# Reading a Mixed Surface: A Nanobody on an Archaeal HTH Domain

## The surface and the starting nanobody

How does a binder hold a surface that is greasy and charged at once? This site has helices whose exposed leucines, isoleucines and a phenylalanine want dry, well-fitted company. Scattered among them are lysines and arginines that want acids, plus one glutamate that wants the opposite. A side chain that pleases one neighbor can easily offend the next.

The target is an HTH arsR-type domain-containing protein from unclassified Archaea; domains of this family typically bind DNA. The binder is a nanobody, numbered here sequentially along the chain. Nothing below was measured in a laboratory: the structures are computed, and each mutation's effect is called from how a structure prediction model scores the interface.

Target sequence: MLGLDLYNVDEQKKFLKELDMLECLTQKRIEIIRAIASSQPKSIRALSRLLERNIKNVFEDLLLLERNNFISFHEEGKNRQPIIRVRKIVFYFNNKGGEHGGQG

Starting nanobody sequence: EVQLLESGGGLVQPGGSLRLSCAASGRIDDLISMAWFRQAPGKERELVSEILSSGFILYADSVKGRFTISRDNSKNTLYLQMNSLKPEDTAVYYCNAIILNGDSITSYWGQGTLVTVSS

Predicted structure:
């Protein structure tokens, strides 16, 4: 959630921190989040097969997502299931010049 | 089957520097990450810095600009250069490695090295 009062130092600091979190969301990491949300794979191995990606690279992306609180791991036996921890990300922008920036 | 041995801890005055080392031995062919964690008295263990096998590096906000993580790939050794040390950096520092063994992902921990920053 990026709505904040830019006249308040604490809110400015929080906004900049939230922008740093967004650097974590590369195209490949967004594909991971989408796959977890849509298919709910029961293990990292299942996720890597679903994405047709090398399991080491998938796990490295999962670690970055976990360190930034986008996901967590649920451990059951030897399996680690990635779980989405973020329900909603909301961006608020100050639109200069009206409505013409509505491309998404 | 992987062993991690930390060294370089000690007593240092505020503003001082220390360099921690973590020597890894055993089978580390499919290393995923190496990291430094720390645990201060009465607190939970926290990530200080992490380096992924891809070269990507993470720092805790509290140490950015003061600490530098690096890895010597030829010696399987992880380093933490700690500059501008503060009393709040006082903790036991632990080395961590995450390794892919076949289809299993296993985490290994060292025994820790104590860093005390005191005037």
């Amino acid at each position: 959630m990026l709505g904040l009062d830019l006249y308040n130092v604490d809110e400015q600091k929080k906004f900049l921190k939230e922008l740093d979190m967004l650097e974590c969301l590369t195209q490949k990491r967004i594909e991971i989040i989408r796959a977890i949300a849509s298919s709910q794979p029961k293990s990292i191995r299942a996720l890597s097969r679903l994405l047709e990606r090398n399991i080491k690279n998938v796990f490295e992306d999962l670690l970055l997502l976990e360190r930034n609180n986008f996901i967590s791991f649920h451990e059951e036996g030897k399996n680690r299931q990635p779980i989405i921890r973020v329900r909603k990300i909301v961006f608020y922008f100050n639109n200069k010049g009206g409505e013409h920036g509505g491309q998404g | 089957e992987v062993q991690l041995l930390e060294s370089g801890g000690g007593l240092v005055q505020p503003g001082g520097s220390l360099r921690l080392s973590c020597a890894a031995s055993g089978r580390i062919d499919d290393l995923i990450s190496m990291a430094w964690f720390r645990q201060a008295p009465g607190k939970e263990r926290e990530l200080v810095s992490e380096i992924l096998s891809s070269g990507f590096i993470l720092y805790a906000d509290s140490v950015k600009g003061r600490f530098t993580i690096s890895r010597d790939n030829s010696k399987n050794t992880l380093y933490l250069q700690m500059n501008s040390l503060k009393p709040e950096d006082t903790a036991v520092y632990y080395c961590n490695a995450i390794i892919l063994n076949g289809d299993s992902i296993t985490s290994y921990w060292g025994q820790g090295t104590l860093v005390t920053v005191s005037s």

In the starting model, the binder's I32, I98 and I105 lie against the target's F59, while L52, F56 and L58 cover L64. Two acids answer the target's bases: E50 pairs with R67, and D103 with R45. S53 and S54 hydrogen-bond to E60. In each round, mutations are made to the parent sequence, meaning the best design so far. Try to guess each outcome before reading on.

## CDR1 and CDR2 along the helix

Round 1 combines L31->F and S33->K in CDR1. In the parent sequence, L31 offers a backbone hydrogen bond to the target's K56, and S33 only grazes L63. From what the model says, the pair likely diminishes binding, so the parent sequence stays. The model finds no dependable placement for either new side chain, so contacts cannot explain the loss. One plausible cause is K33's charge arriving beside greasy L63.

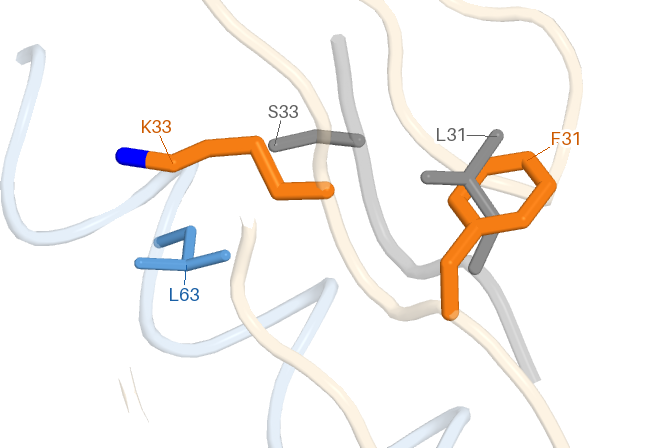
Close-up of L31->F and S33->K, with the old side chains gray, the new ones orange and the target's L63 blue. Throughout, dashed lines are the polar contacts of just the one model drawn; the text follows the consensus of the predictions, so the two can differ.

Round 2 makes one mutation, L52->I, in CDR2. L52 rests against the target's L64. The L52->I form of the binder is predicted to grip the target more tightly, and it becomes the parent sequence. I52 now reaches E60 and L63 as well as L64. The two side chains are equally greasy, so the gain probably comes from isoleucine's different shape.

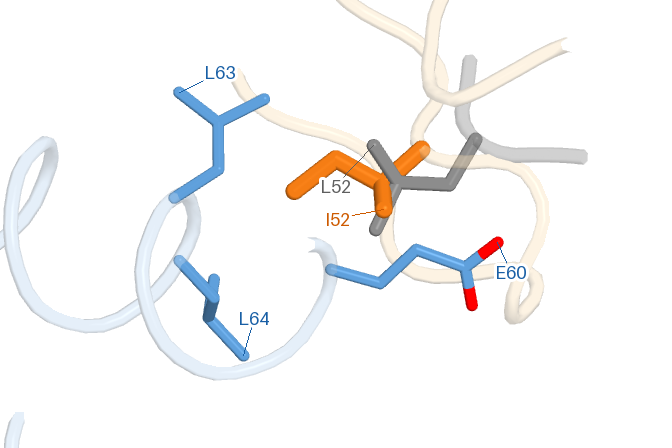
Close-up of L52->I beside the target's E60, L63 and L64.

Round 3 pairs S54->K with L58->Y, both in CDR2. S54 sits lightly by E60, and L58 covers L64 and R67. Probably, this pair leaves the binder binding the target less tightly, and the parent sequence is kept. K54 does form a salt bridge with E60, but it also comes near the target's R29, and that like charge may offset the benefit. Y58 keeps R67 and loses L64.

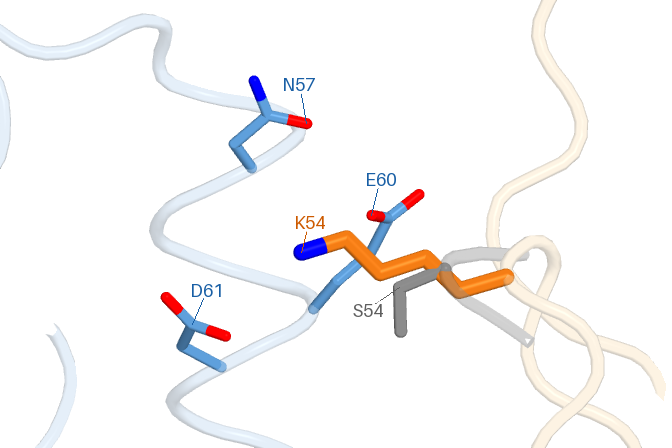
Close-up of S54->K with the target's N57, E60 and D61.

Round 4 joins I32->L in CDR1 to S54->I in CDR2. I32 lies against K56, F59 and E60; S54 still touches E60 only lightly. From what the model says, the pair likely diminishes binding, and the parent sequence is unchanged. L32 loses E60, while I54 settles against it. The binder's D30 even gains a salt bridge with K56, so the contacts do not account for the result. Perhaps greasy I54 is a poor companion for an acid.

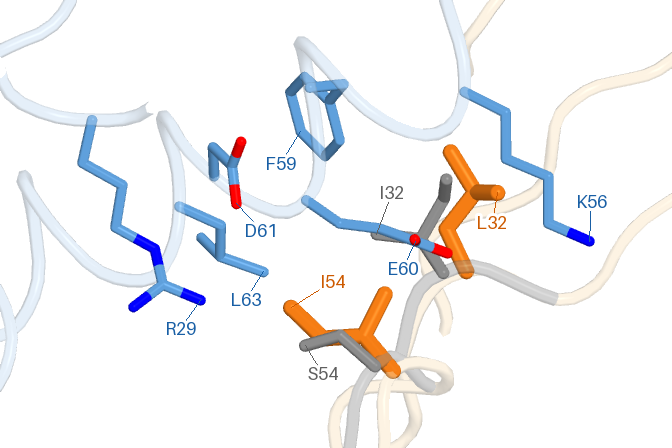
Close-up of I32->L and S54->I with the target's R29, K56, F59, E60, D61 and L63.

## Around F59

Round 5 combines S53->R in CDR2 with I105->M in CDR3. S53 lightly touches K56 and E60, and I105 lies on F59. The doubly mutated form of the binder is predicted to grip the target less tightly, so it is set aside. On paper it looks richer: R53 forms a salt bridge with E60 and a hydrogen bond to N57, and M105 extends to F73. These contacts do not explain the loss; holding two long, flexible side chains in place may cost more than it returns.

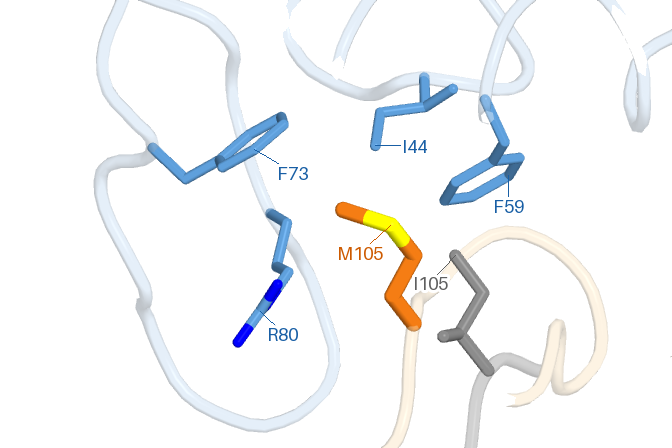
Close-up of I105->M with the target's I44, F59, F73 and R80.

Round 6 tests I32->Y alone. I32 still fits against K56, F59 and E60. Probably, I32->Y leaves the binder binding the target far less tightly, by a large predicted margin, and the parent sequence stands. Y32 has no trustworthy placement. Tyrosine is bulkier than isoleucine and carries a hydroxyl, so it may simply not fit here.

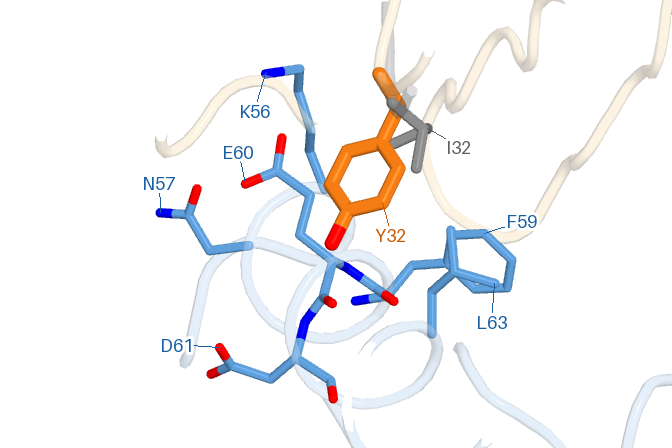
Close-up of I32->Y, laid onto the earlier design's pose, with the target's K56, N57, F59, E60, D61 and L63.

Round 7 brings L31->F and L58->A together. L31 gives its backbone hydrogen bond to K56, and L58 spans L64 and R67. From what the model says, the pair likely diminishes binding, and severely; the parent sequence remains. Neither new residue is placed with confidence. Alanine is too small to cover what leucine covered, which may contribute, but the two mutations cannot be separated.

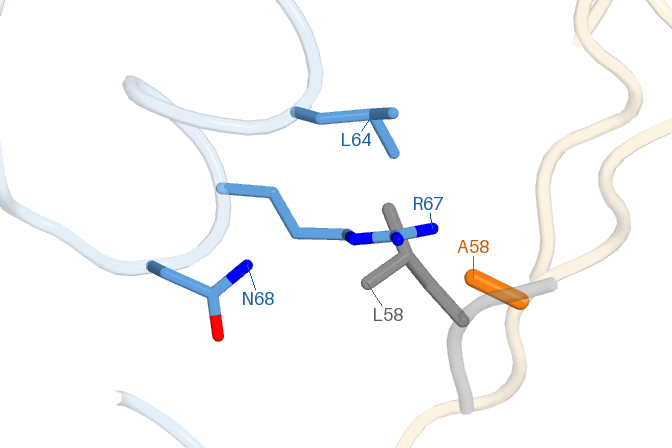
Close-up of L58->A with the target's L64, R67 and N68.

Round 8 trims one greasy side chain and reshapes another: I32->V and I105->L. I32 touches K56, F59 and E60, and I105 touches F59. This form of the binder is predicted to grip the target less tightly, and the parent sequence holds. V32 keeps only E60, whereas L105 still lies on F59. Valine's smaller side chain probably leaves part of the surface uncovered.

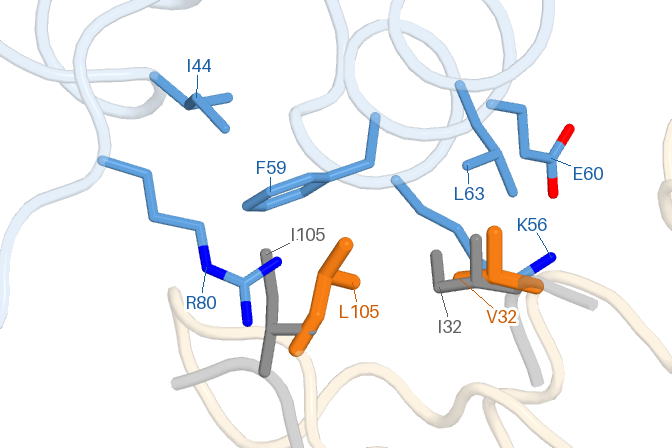
Close-up of I32->V and I105->L with the target's I44, K56, F59, E60, L63 and R80.

## The tip of CDR3

Round 9 makes a single mutation, L100->G. L100 sits against the target's I55 and K56. Probably, L100->G leaves the binder binding the target less tightly, so L100 stays in the parent sequence. G100 has no lasting contact with the target. Glycine has no side chain to bury, and the lost greasy contact is the likely reason.

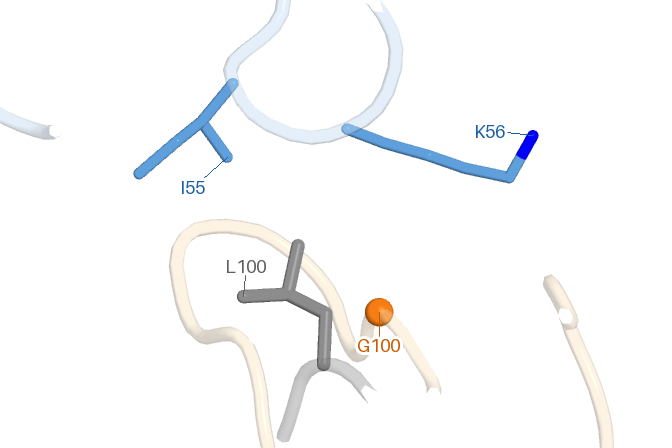
Close-up of L100->G with the target's I55 and K56.

Round 10 changes two residues that do not touch the target: N101->R and S104->D. From what the model says, the pair likely enhances binding, and both mutations enter the parent sequence. Yet neither R101 nor D104 makes a steady contact. The changes appear elsewhere: S53 hydrogen-bonds to E60, I98 meets F59, and I105 reaches R80. Contacts therefore do not explain the gain directly, though D104's negative charge may suit a surface rich in arginine and lysine.

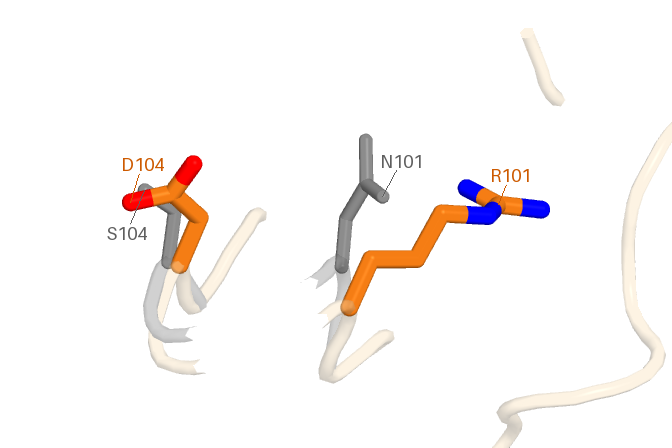
Close-up of N101->R and S104->D, with no target residue close enough to be drawn.

## CDR1 and CDR2 revisited

Round 11 pairs I32->L with L58->F. I32 covers K56, F59 and E60, and L58 covers L64 and R67. The doubly mutated form of the binder is predicted to grip the target less tightly, and the parent sequence is retained. L32 again misses E60, and F58 keeps R67 but drops L64. R45's salt bridge passes from D103 to D104. Leucine's different shape at position 32 may be part of the trouble, but the pair does not isolate it.

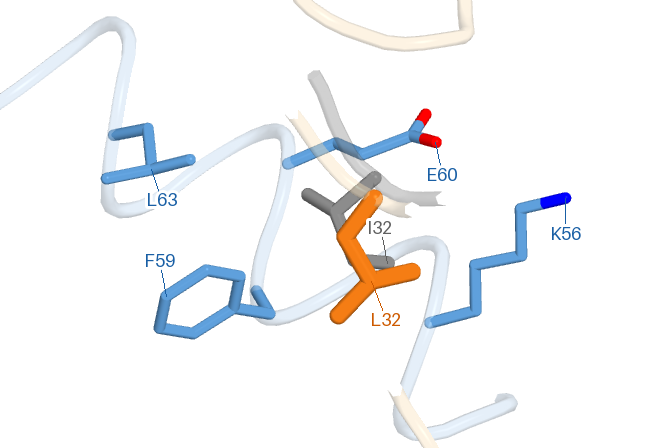
Close-up of I32->L with the target's K56, F59, E60 and L63.

Round 12 combines L31->D and S53->R. L31 only brushes K56 by now, while S53 hydrogen-bonds to E60. Probably, the pair leaves the binder binding the target less tightly, so neither mutation is kept. D31 finds no steady partner, and R53 makes only light contact with K56 and E60. R53's positive charge near K56 may cancel some of its attraction to E60.

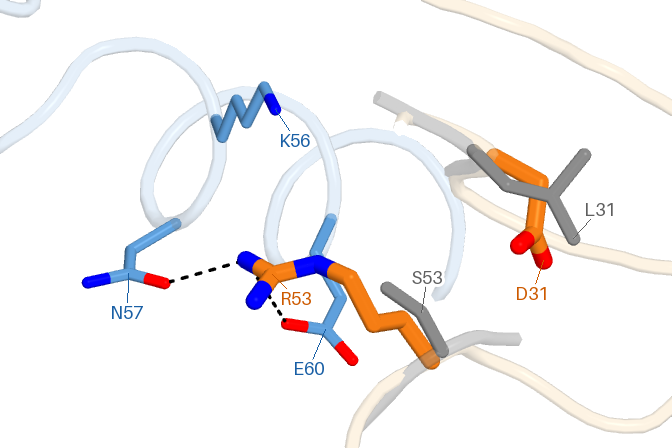
Close-up of L31->D and S53->R with the target's K56, N57 and E60.

## CDR2 and CDR3 together

Round 13 introduces two glycines, S53->G and I105->G. S53 holds its hydrogen bond to E60, and I105 lies against F59 and R80. From what the model says, the pair likely enhances binding, and it becomes the parent sequence. G53 now only skims E60. G105 makes a backbone hydrogen bond to R80, and D104's side chain hydrogen-bonds to R80's backbone. With no side chain at 105, there may be more room for D104 to approach.

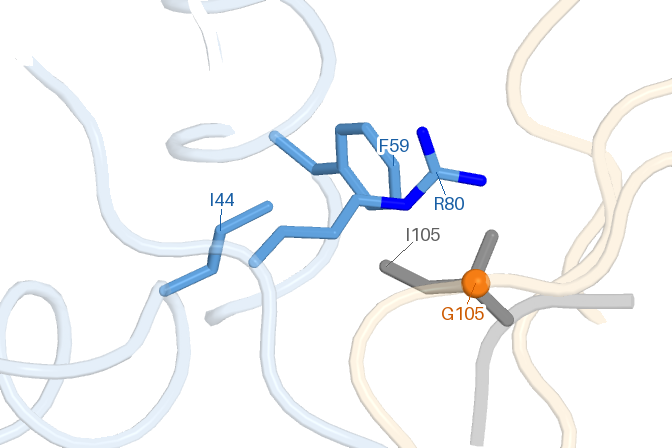
Close-up of I105->G with the target's I44, F59 and R80.

Round 14 stays in CDR2 with F56->N and L58->F. F56 rests on L64; L58 rests on L64 and R67. This form of the binder is predicted to grip the target more tightly, and it is carried forward. N56 keeps L64, while F58 concentrates on R67, joined there by L47. An aromatic ring can sit favorably against a positive charge, which may help F58, though the credit cannot be divided between the two mutations.

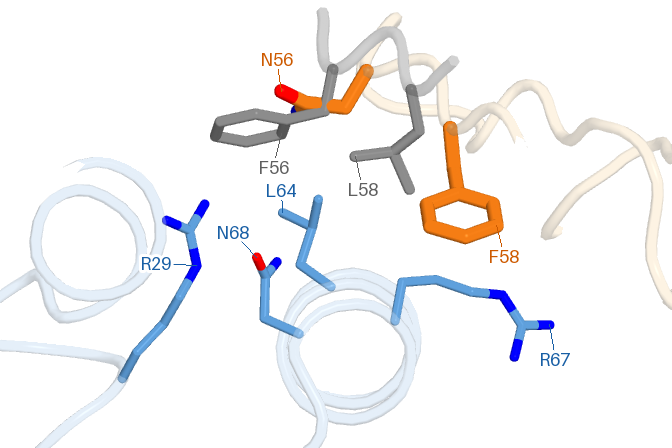
Close-up of F56->N and L58->F with the target's R29, L64, R67 and N68.

## Positions 105 and 33

Round 15 tests G105->N alone. G105 has its backbone hydrogen bond to R80, beside a well-connected D104. Probably, G105->N leaves the binder binding the target far less tightly, a large predicted drop, and G105 is kept. N105 does touch F59 and R80 and hydrogen-bonds to R80. But D104 loses S43 and its hydrogen bonds to the backbones of I44 and R45. The added side chain may crowd D104 out of position.

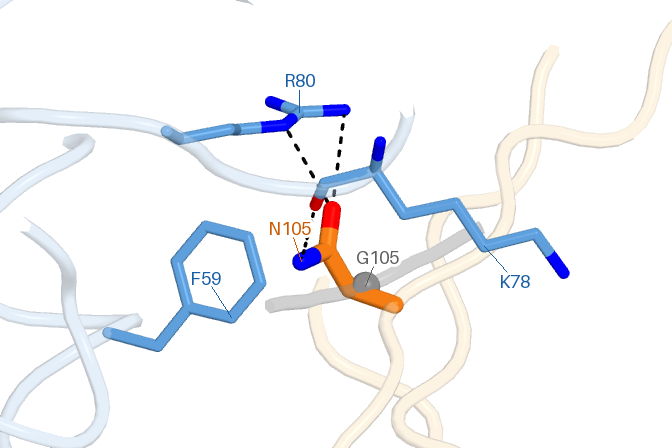
Close-up of G105->N with the target's F59, K78 and R80.

Round 16 tests S33->A alone. S33 only grazes L63. From what the model says, S33->A likely has no effect on binding, and the parent sequence does not change. A33 grazes L63 in the same way. Both side chains are small and at the margin of the contact, so little is at stake.

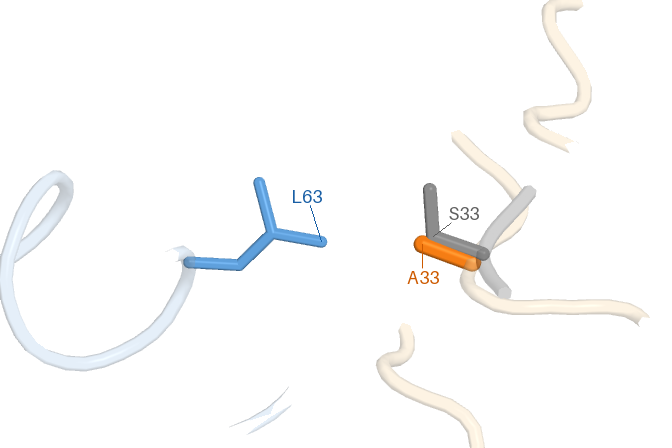
Close-up of S33->A with the target's L63.

The overall best is therefore the design that emerged from round 14, predicted to bind far more tightly than the starting nanobody.

Final nanobody sequence: EVQLLESGGGLVQPGGSLRLSCAASGRIDDLISMAWFRQAPGKERELVSEIIGSGNIFYADSVKGRFTISRDNSKNTLYLQMNSLKPEDTAVYYCNAIILRGDDGTSYWGQGTLVTVSS

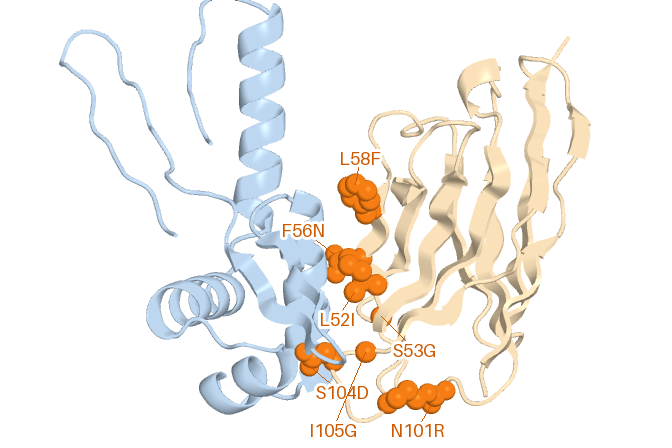
The whole final complex, with the target pale blue, the binder pale orange and the side chains that differ from the start shown as orange spheres.

## What this target wants from a binder

The predictions favor a well-fitted greasy core. Position 32 wants isoleucine: tyrosine alone is predicted to be very costly, and leucine and valine appear only in losing pairs. Position 52 also favors isoleucine, here over leucine, against L63 and L64. Position 100 needs a greasy side chain such as leucine, which in the final model meets I55, K56 and F59.

Around that core, the target's bases call for acids. E50 pairs with R67 and D61 with K17, though neither was varied. D104 becomes a hub, touching S43, I44, N79 and R80, but it arrived together with N101->R. Its neighbor at 105 is best left as glycine: asparagine there is predicted to be very harmful, although glycine's own gain came alongside S53->G.

Position 58 faces R67, and phenylalanine serves there in the final design. That lesson stays tentative, since F58 wins beside F56->N and loses beside I32->L.

Near E60, the tempting salt bridge is a poor guide. Arginine at 53 and lysine at 54 appear only in losing pairs, while the final design has small G53 and S54, the latter using its backbone to hydrogen-bond to E60. At the edge, position 33 tolerates serine or alanine equally. The predictions favor fit first, acids beside the bases, and caution with long basic side chains near E60.